Mutating a minibinder against D-hexose-6-phosphate mutarotase

The surface covered by the binder lay mostly near the N-terminus of D-hexose-6-phosphate mutarotase from Undibacterium, on a set of β-strands and neighbouring loops. All structures were computed, and each mutation's effect was inferred from a predicted interface, with nothing measured.

Target sequence: MMNNNKKTNTDWIALHTKNHARCNIRVQGAHIASWSPAGRDEQLFMSRLASPDQRQPLRGGIPVIFPQFADLGPLPKHGFARTAIWRLEDVQQNDDAASATLVLTDTPESMQLWPHSFTATIRITLTDHALQVDWQVRNEGVQTMSFQAALHTYFRVAEGQFATILGLANSPSYDKLTQANAAASGMDQLIVKNAIDSIYAQTPDHLILQTGLGELQIDKHGFPDTVVWTPWDEGARQIADLADDEGRAFICVEAACVNVPITLSPQQNWNGSMKLGCSEE

Starting binder, 66 residues: MTRRRRREFDLEGVPVTVEVIDIGGAIIVYAESDAPQVFQIPVERYPDDGDDDDDFTVTITVRFAN

Backbone model:
């Protein structure tokens, strides 16, 4: 009803703040494609080979992963949320912030793949120095549901720099490249100098990322896991929608709930959030 | 490889700058003003002269979200 009288279809939503922070969201996937804090350069990577075809998810930005992570289940890789068209439900702005709220519900198509009735709501809030994603999933059905969720953020890494992640010293991991579990490293810094594809378990809610483009703080809730991925040189050559020279241009640091799937009884909610913040000068 | 095109115009009495960034396989569109804002940006693609799918005319519309 609100939808039948909604004034416009849209492909993109642009958020902008007084001091020129900016963020672009594609309604397909509720997919943040870009984020520049006030006074700072673009922080998110987007491949120059990312397809304009709306049937494919963008290779970059912040894909929304739901209800399946990777191939850890019977659905297509990473589930259906990142290719679905989300509906813009609400917008807010004031002197300090701009926000958009997007909603995805089950469809006949999603019911064929994953027979659960749900409401997924994502609110994206931009301030001068932060980008926040608040995500809720409600079980609208009469059966218990279980799912995985992740915000698959592609952070740009400055040319000639190595990404460094602080906060994972006490977290064990599963290394997908070696197919082996690894004990917690005990090292304060994870400096990424090779391909990595690891799921860190029970990670702190606060992480620090250094990319050569300024330091970023990652604050998350409802996401106990952190996925760290970049393909490096050889891996990039194997990925059709990455240019061959883009394997060092980004690091994925994903706020994730994968190791223990989220379980909701009817009418229960799950809430997850991720805030990306930068230091002022 | 990245091409940027930037224009200013008056949108309902508000000065707005629109920037279009062509990043090769995708086009990202920004809209900015002097105050916090939310914009809706539909993008329509039309095949050019019908030779193949690679030649497009792109129409970009910018409007306030509410």
């Amino acid at each position: 009803m609100m939808n039948n009288n909604k004034k416009t279809n849209t492909d993109w939503i642009a958020l902008h703040t007084k001091n020129h922070a900016r963020c672009n969201i594609r309604v397909q996937g509720a997919h943040i494609a870009s984020w520049s804090p006030a006074g700072r350069d673009e922080q998110l990577f987007m491949s120059r080979l990312a397809s304009p075809d709306q049937r494919q998810p963008l290779r970059g930005g912040i894909p929304v992963i739901f209800p399946q992570f990777a191939d850890l289940g019977p659905l297509p890789k990473h589930g259906f949320a990142r290719t679905a068209i989300w509906r813009l439900e609400d917008v807010q702005q004031n002197d300090d912030a701009a926000s958009a709220t997007l909603v995805l519900t089950d469809t006949p198509e999603s019911m064929q793949l994953w027979p659960h009735s749900f409401t997924a709501t994502i609110r994206i809030t931009l301030t001068d120095h932060a980008l926040q994603v608040d995500w809720q999933v409600r079980n609208e059905g009469v059966q218990t549901m279980s799912f995985q969720a992740a915000l698959h953020t592609y952070f740009r890494v400055a040319e000639g720099q190595f990404a460094t992640i602080l906060g994972l010293a006490n977290s064990p991991s599963y290394d997908k490249l070696t197919q082996a579990n690894a004990a917690a490293s005990g090292m304060d810094q994870l400096i990424v100098k090779n391909a990595i594809d690891s799921i860190y378990a029970q990670t702190p809610d606060h992480l620090i990322l250094q990319t050569g483009l300024g330091e970023l703080q990652i604050d998350k809730h409802g996401f106990p896991d952190t996925v760290v991925w970049t393909p490096w040189d050889e891996g990039a050559r194997q990925i059709a929608d990455l240019a061959d020279d883009e394997g060092r241009a980004f690091i994925c640091v994903e706020a994730a709930c994968v190791n223990v799937p989220i379980t909701l009884s009817p009418q229960q909610n799950w809430n997850g959030s991720m805030k990306l913040g930068c230091s002022e000068e | 490889m990245t091409r940027r095109r930037r224009r200013e115009f008056d949108l309902e009495g508000v000065p707005v700058t629109v920037e279009v960034i062509d990043i090769g396989g995708a086009i990202i569109v920004y809209a900015e003003s002097d105050a916090p804002q939310v914009f809706q940006i539909p993008v329509e693609r039309y095949p050019d002269d019908g030779d193949d799918d690679d030649d497009f005319t792109v129409t970009i519309t910018v409007r306030f979200a509410n």

The starting binder, which could not be placed confidently on the target, served as the first parent sequence. Mutations below always refer to the binder.

Against the target, p.Val29Gln in strand 3 with p.Gln37Leu in a loop made for a worse predicted binder. Neither parent nor mutant had a reliable pose, so contacts could not explain the difference.

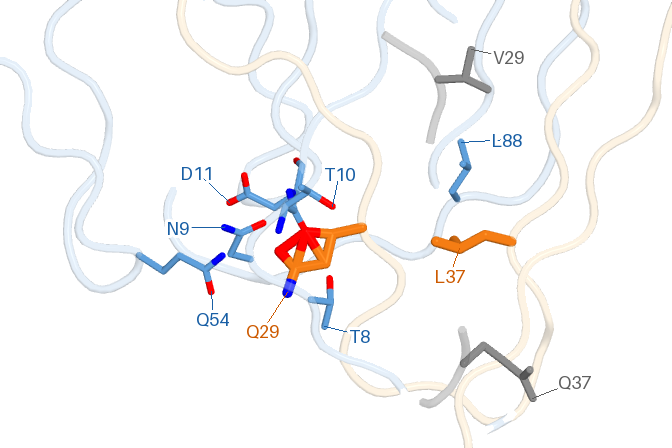
Overlay of p.Val29Gln and p.Gln37Leu near target Thr8 to Asp11, with old side chains gray, new ones orange and target residues blue. Each close-up shows one of several predicted models, with close polar atoms joined by dashes; only those that persist from model to model count as bonds in the text.

The verdict on p.Ser33Leu in a loop with p.Phe39Ile in strand 4 was reduced predicted binding. Exchanging a hydroxyl and an aromatic ring for aliphatic groups left the placement unresolved.

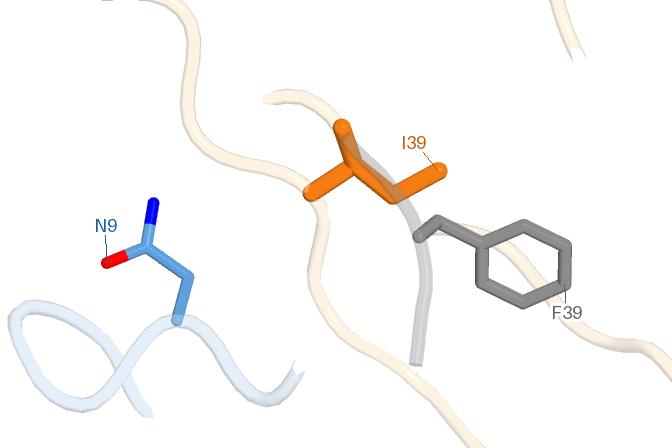
Overlay of p.Phe39Ile near target Asn9.

In the mutant combining p.Glu32Ser in strand 3 with p.Phe39Ile, the binder's modelled hold was weaker. Again there were no dependable contacts to interpret, and the starting sequence remained the parent.

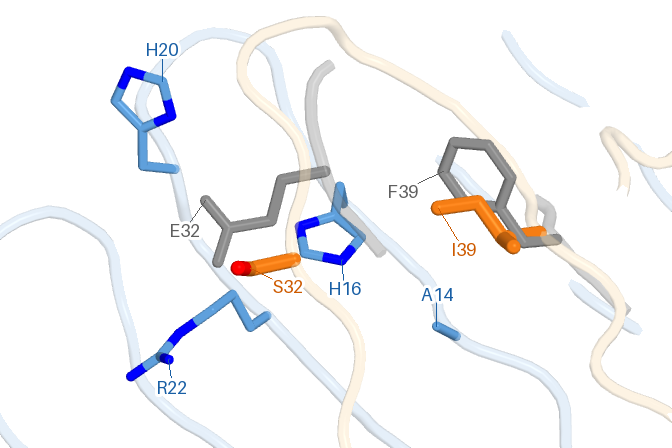
p.Phe39Ile and p.Glu32Ser with target Ala14, His16, His20 and Arg22.

Together, p.Ile28Phe in strand 3 and p.Gln37Arg in a loop made predicted binding stronger. A confident pose emerged, with Phe28 against target Trp12 and Met46, while Arg37 only grazed Ala14 to His16, Gln93 and Ala98. An aromatic ring plausibly suited that hydrophobic pair, although neither mutation was tested alone. This mutant became the parent sequence.

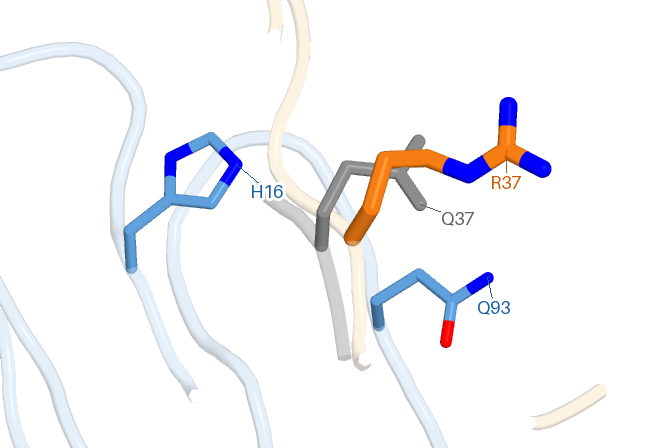
p.Gln37Arg with target His16 and Gln93.

Compared with the parent sequence, p.Ala65Phe in the C-terminal loop was predicted to bind far more weakly. Ala65 had rested against target Val91, whereas the mutant had no reliable pose. The ring may have been too bulky there.

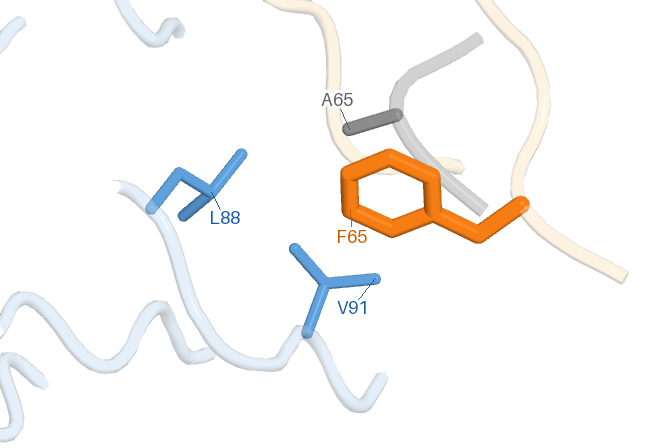
p.Ala65Phe laid onto the parent pose, with target Leu88 and Val91.

Against the target, p.Glu32Gln with p.Ala65Met made for a worse computed binder. Glu32 had contacted target His16 and hydrogen-bonded to His20, and the mutant could no longer be placed confidently. Either the lost charge or the extra bulk beside target Val91 could have been responsible.

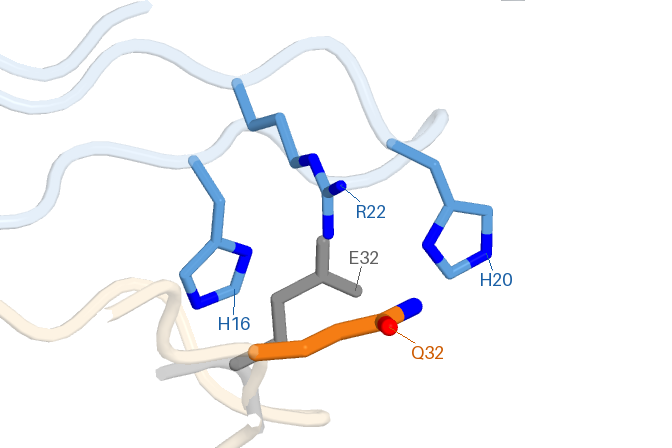
p.Glu32Gln laid onto the parent pose, with target His16, His20 and Arg22.

The verdict on p.Val29Asn was sharply reduced predicted binding. Val29 had formed a backbone hydrogen bond with target Asn24, and the pose now became uncertain. Asparagine could make the same bond, so the cost may have come from losing a nonpolar, β-branched residue that favors strands.

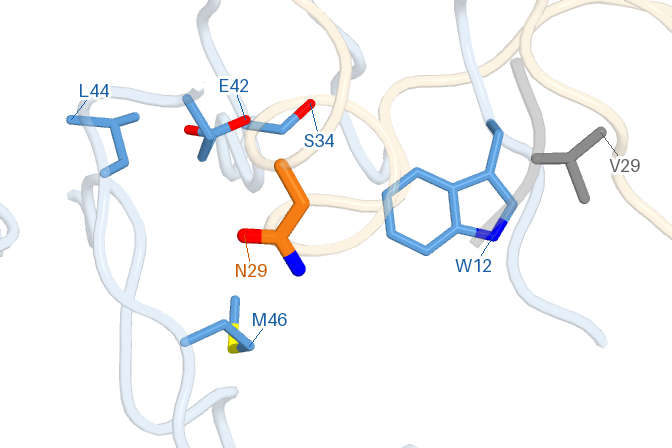
p.Val29Asn laid onto the parent pose, with target Trp12, Ser34 and Met46.

In the p.Ala26Pro mutant, the binder's predicted hold was stronger. Ala26, in the loop before strand 3, had only brushed target Ala50 and Pro52, but proline packed against Ala50. Binder Ile23 gained contact with target Met46, and Gly25 a backbone hydrogen bond with Arg48, although binder Pro36 left Thr17 and Lys18. Proline may have stiffened the loop in a useful shape, and it was carried forward.

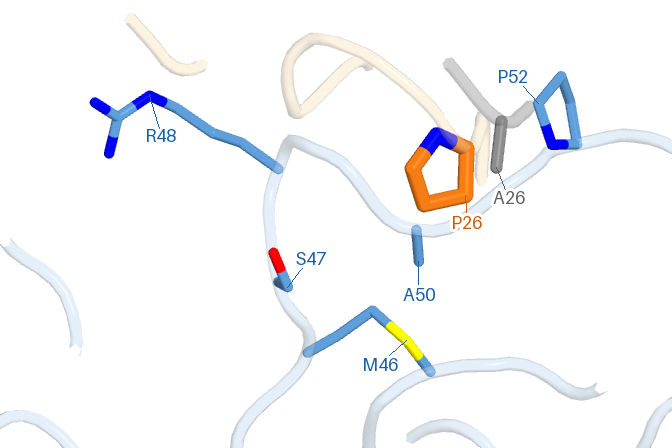
p.Ala26Pro with target Met46, Arg48, Ala50 and Pro52.

In strand 3, p.Ala31Asn made modelled binding much weaker. Ala31 had lightly touched target Ala14 and His16, and no reliable pose survived the change. A larger, polar side chain perhaps fitted poorly there or disturbed the binder's fold.

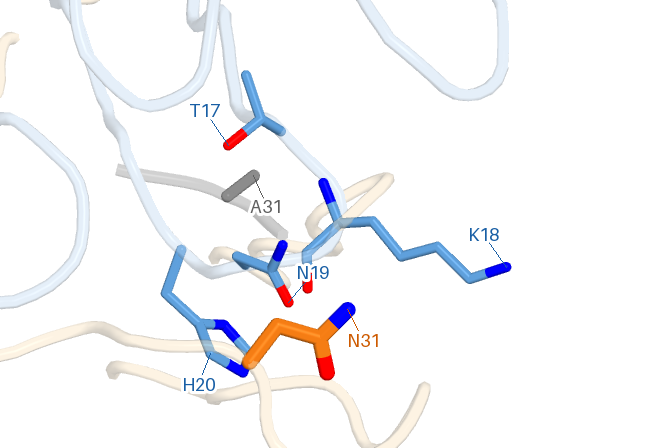
p.Ala31Asn laid onto the parent pose, with target Thr17 to His20.

Relative to the parent sequence, p.Phe39Ser with the loop mutation p.Asp49Phe was far weaker in the prediction. Phe39 had paired its backbone with target Ala14 and packed against His16, whereas Asp49 had scarcely reached Met1. The mutant's placement was uncertain. Losing the ring at position 39 seemed the likelier cause, but this was not isolated.

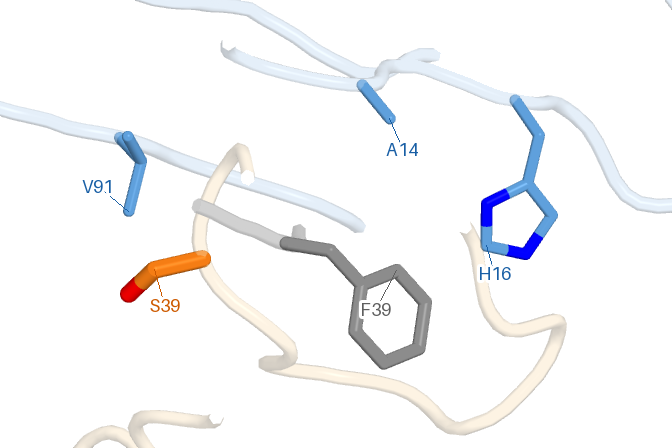
p.Phe39Ser laid onto the parent pose, with target Ala14, His16 and Val91.

Against the target, p.Tyr30Phe in strand 3 with p.Gln40Leu and p.Pro42Thr in strand 4 made for a better predicted binder. Phe30 still packed on target Ser34, but lacked tyrosine's hydrogen bond to it and its contacts with Arg22 and Asn24. Leu40 kept glutamine's contact with target Ile13 and added Leu88, a natural match for a hydrophobic side chain. Thr42 hydrogen-bonded to target Asp11, which proline had hardly touched, and probably suited a strand better.

Elsewhere, binder Ile23 traded its contact with Met46 for a backbone bond with Ala50, Pro26 reached Leu58, and Ala31 bonded through its backbone to His16. Target Arg22 lost both a salt bridge with binder Glu19 and a like-charged neighbour, Arg4. The credit could not be divided, and all three mutations entered the parent sequence.

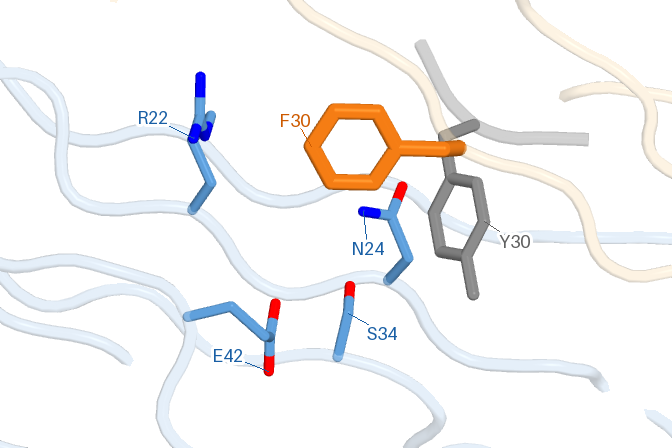
Overlay of p.Tyr30Phe with target Arg22, Asn24 and Ser34.

The verdict on p.Arg45Tyr, at the end of strand 4, was improved predicted binding. Tyrosine kept arginine's backbone pairing with target Thr8, while also packing against that residue and hydrogen-bonding to Gln54. Binder Gly25 also bonded to Gln54, and Pro47 shifted from Lys6 and Lys7 to Thr8 and Gln54. A ring bearing a hydroxyl apparently served both packing and polar needs, and the mutation was retained.

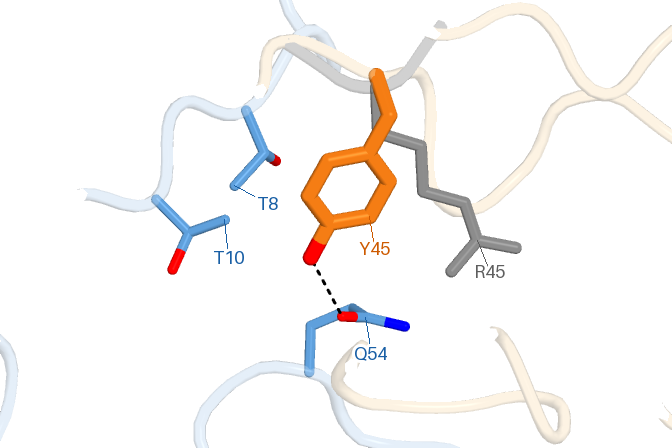
p.Arg45Tyr with target Thr8, Thr10 and Gln54.

In the p.Tyr46Asp mutant, the binder's computed hold was weaker. Tyr46, in the following loop, had lain against target Lys6 and Lys7, but aspartate contacted only Lys7. Binder Tyr45 lost its Thr8 packing and Gln54 bond, and Pro26 lost Leu58. The lysines' long carbon chains seemed to benefit more from a broad ring than their tips did from an opposite charge.

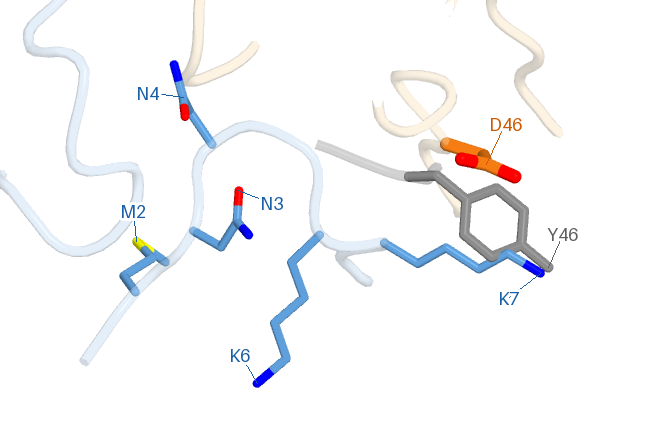
p.Tyr46Asp with target Asn4, Lys6 and Lys7.

Combined, p.Arg3Lys and p.Phe9Val in strand 1 and p.Ile41Val in strand 4 made predicted binding much weaker. Positions 3 and 9 had no consistent target contact before or after. Val41 preserved the backbone pairing with target Trp12 but lost isoleucine's packing against it. Binder Gly25, Pro26 and Leu40 lost contacts with Gln54, Leu58 and Ile13 respectively, while Asn66 gained Val91. The shorter side chain at position 41 may have mattered, though removing Phe9 could also have loosened the fold.

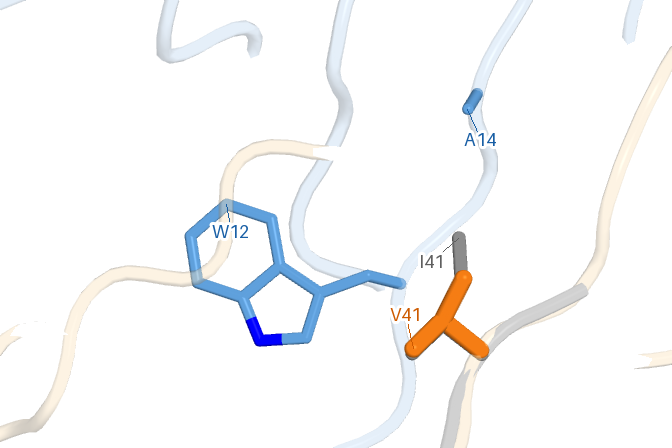
p.Ile41Val with target Trp12 and Ala14.

The best design was therefore the p.Arg45Tyr mutant, which also carried p.Ala26Pro, p.Ile28Phe, p.Tyr30Phe, p.Gln37Arg, p.Gln40Leu and p.Pro42Thr. It had a confident pose and far stronger predicted binding than the start.

Final binder: MTRRRRREFDLEGVPVTVEVIDIGGPIFVFAESDAPRVFLITVEYYPDDGDDDDDFTVTITVRFAN

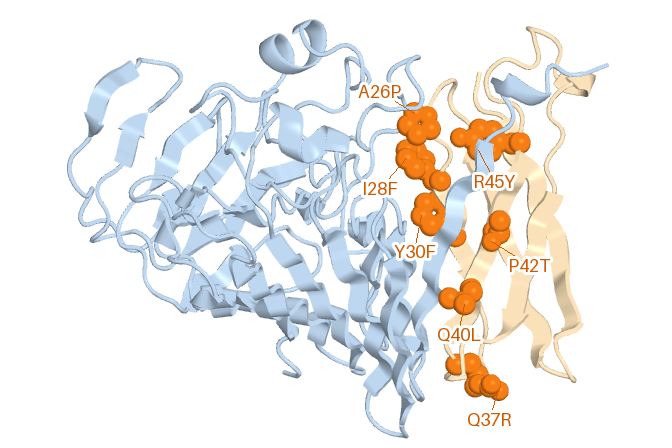
The final complex, with the target pale blue, the binder pale orange and mutated side chains as orange spheres.

Overall, the predictions favored a binder that paired with the target's N-terminal strand, with the backbones of binder residues 37, 39, 41, 43 and 45 bonding to target His16, Ala14, Trp12, Thr10 and Thr8. They favored hydrophobic side chains around that pairing: Phe39 on Ala14 and His16, Leu40 on Ile13 and Leu88, Val29 and Ile41 on Trp12, and Phe28 on Met46. Pro26 suited the target loop bearing Ala50 and Leu58, and tyrosines at 45 and 46 suited Thr8, Gln54 and the two lysines. Polar partners completed the modelled interface, with Thr42 bonding to Asp11, and Glu32 and Glu44 forming salt bridges with Arg22 and Lys7.

The clearest changes to avoid, according to the predictions, were asparagine at binder position 29 or 31, a bulky ring at 65 and aspartate at 46. Replacing Glu32 or Phe39, or shortening Ile41, was also disfavored, although these were tested only alongside other mutations.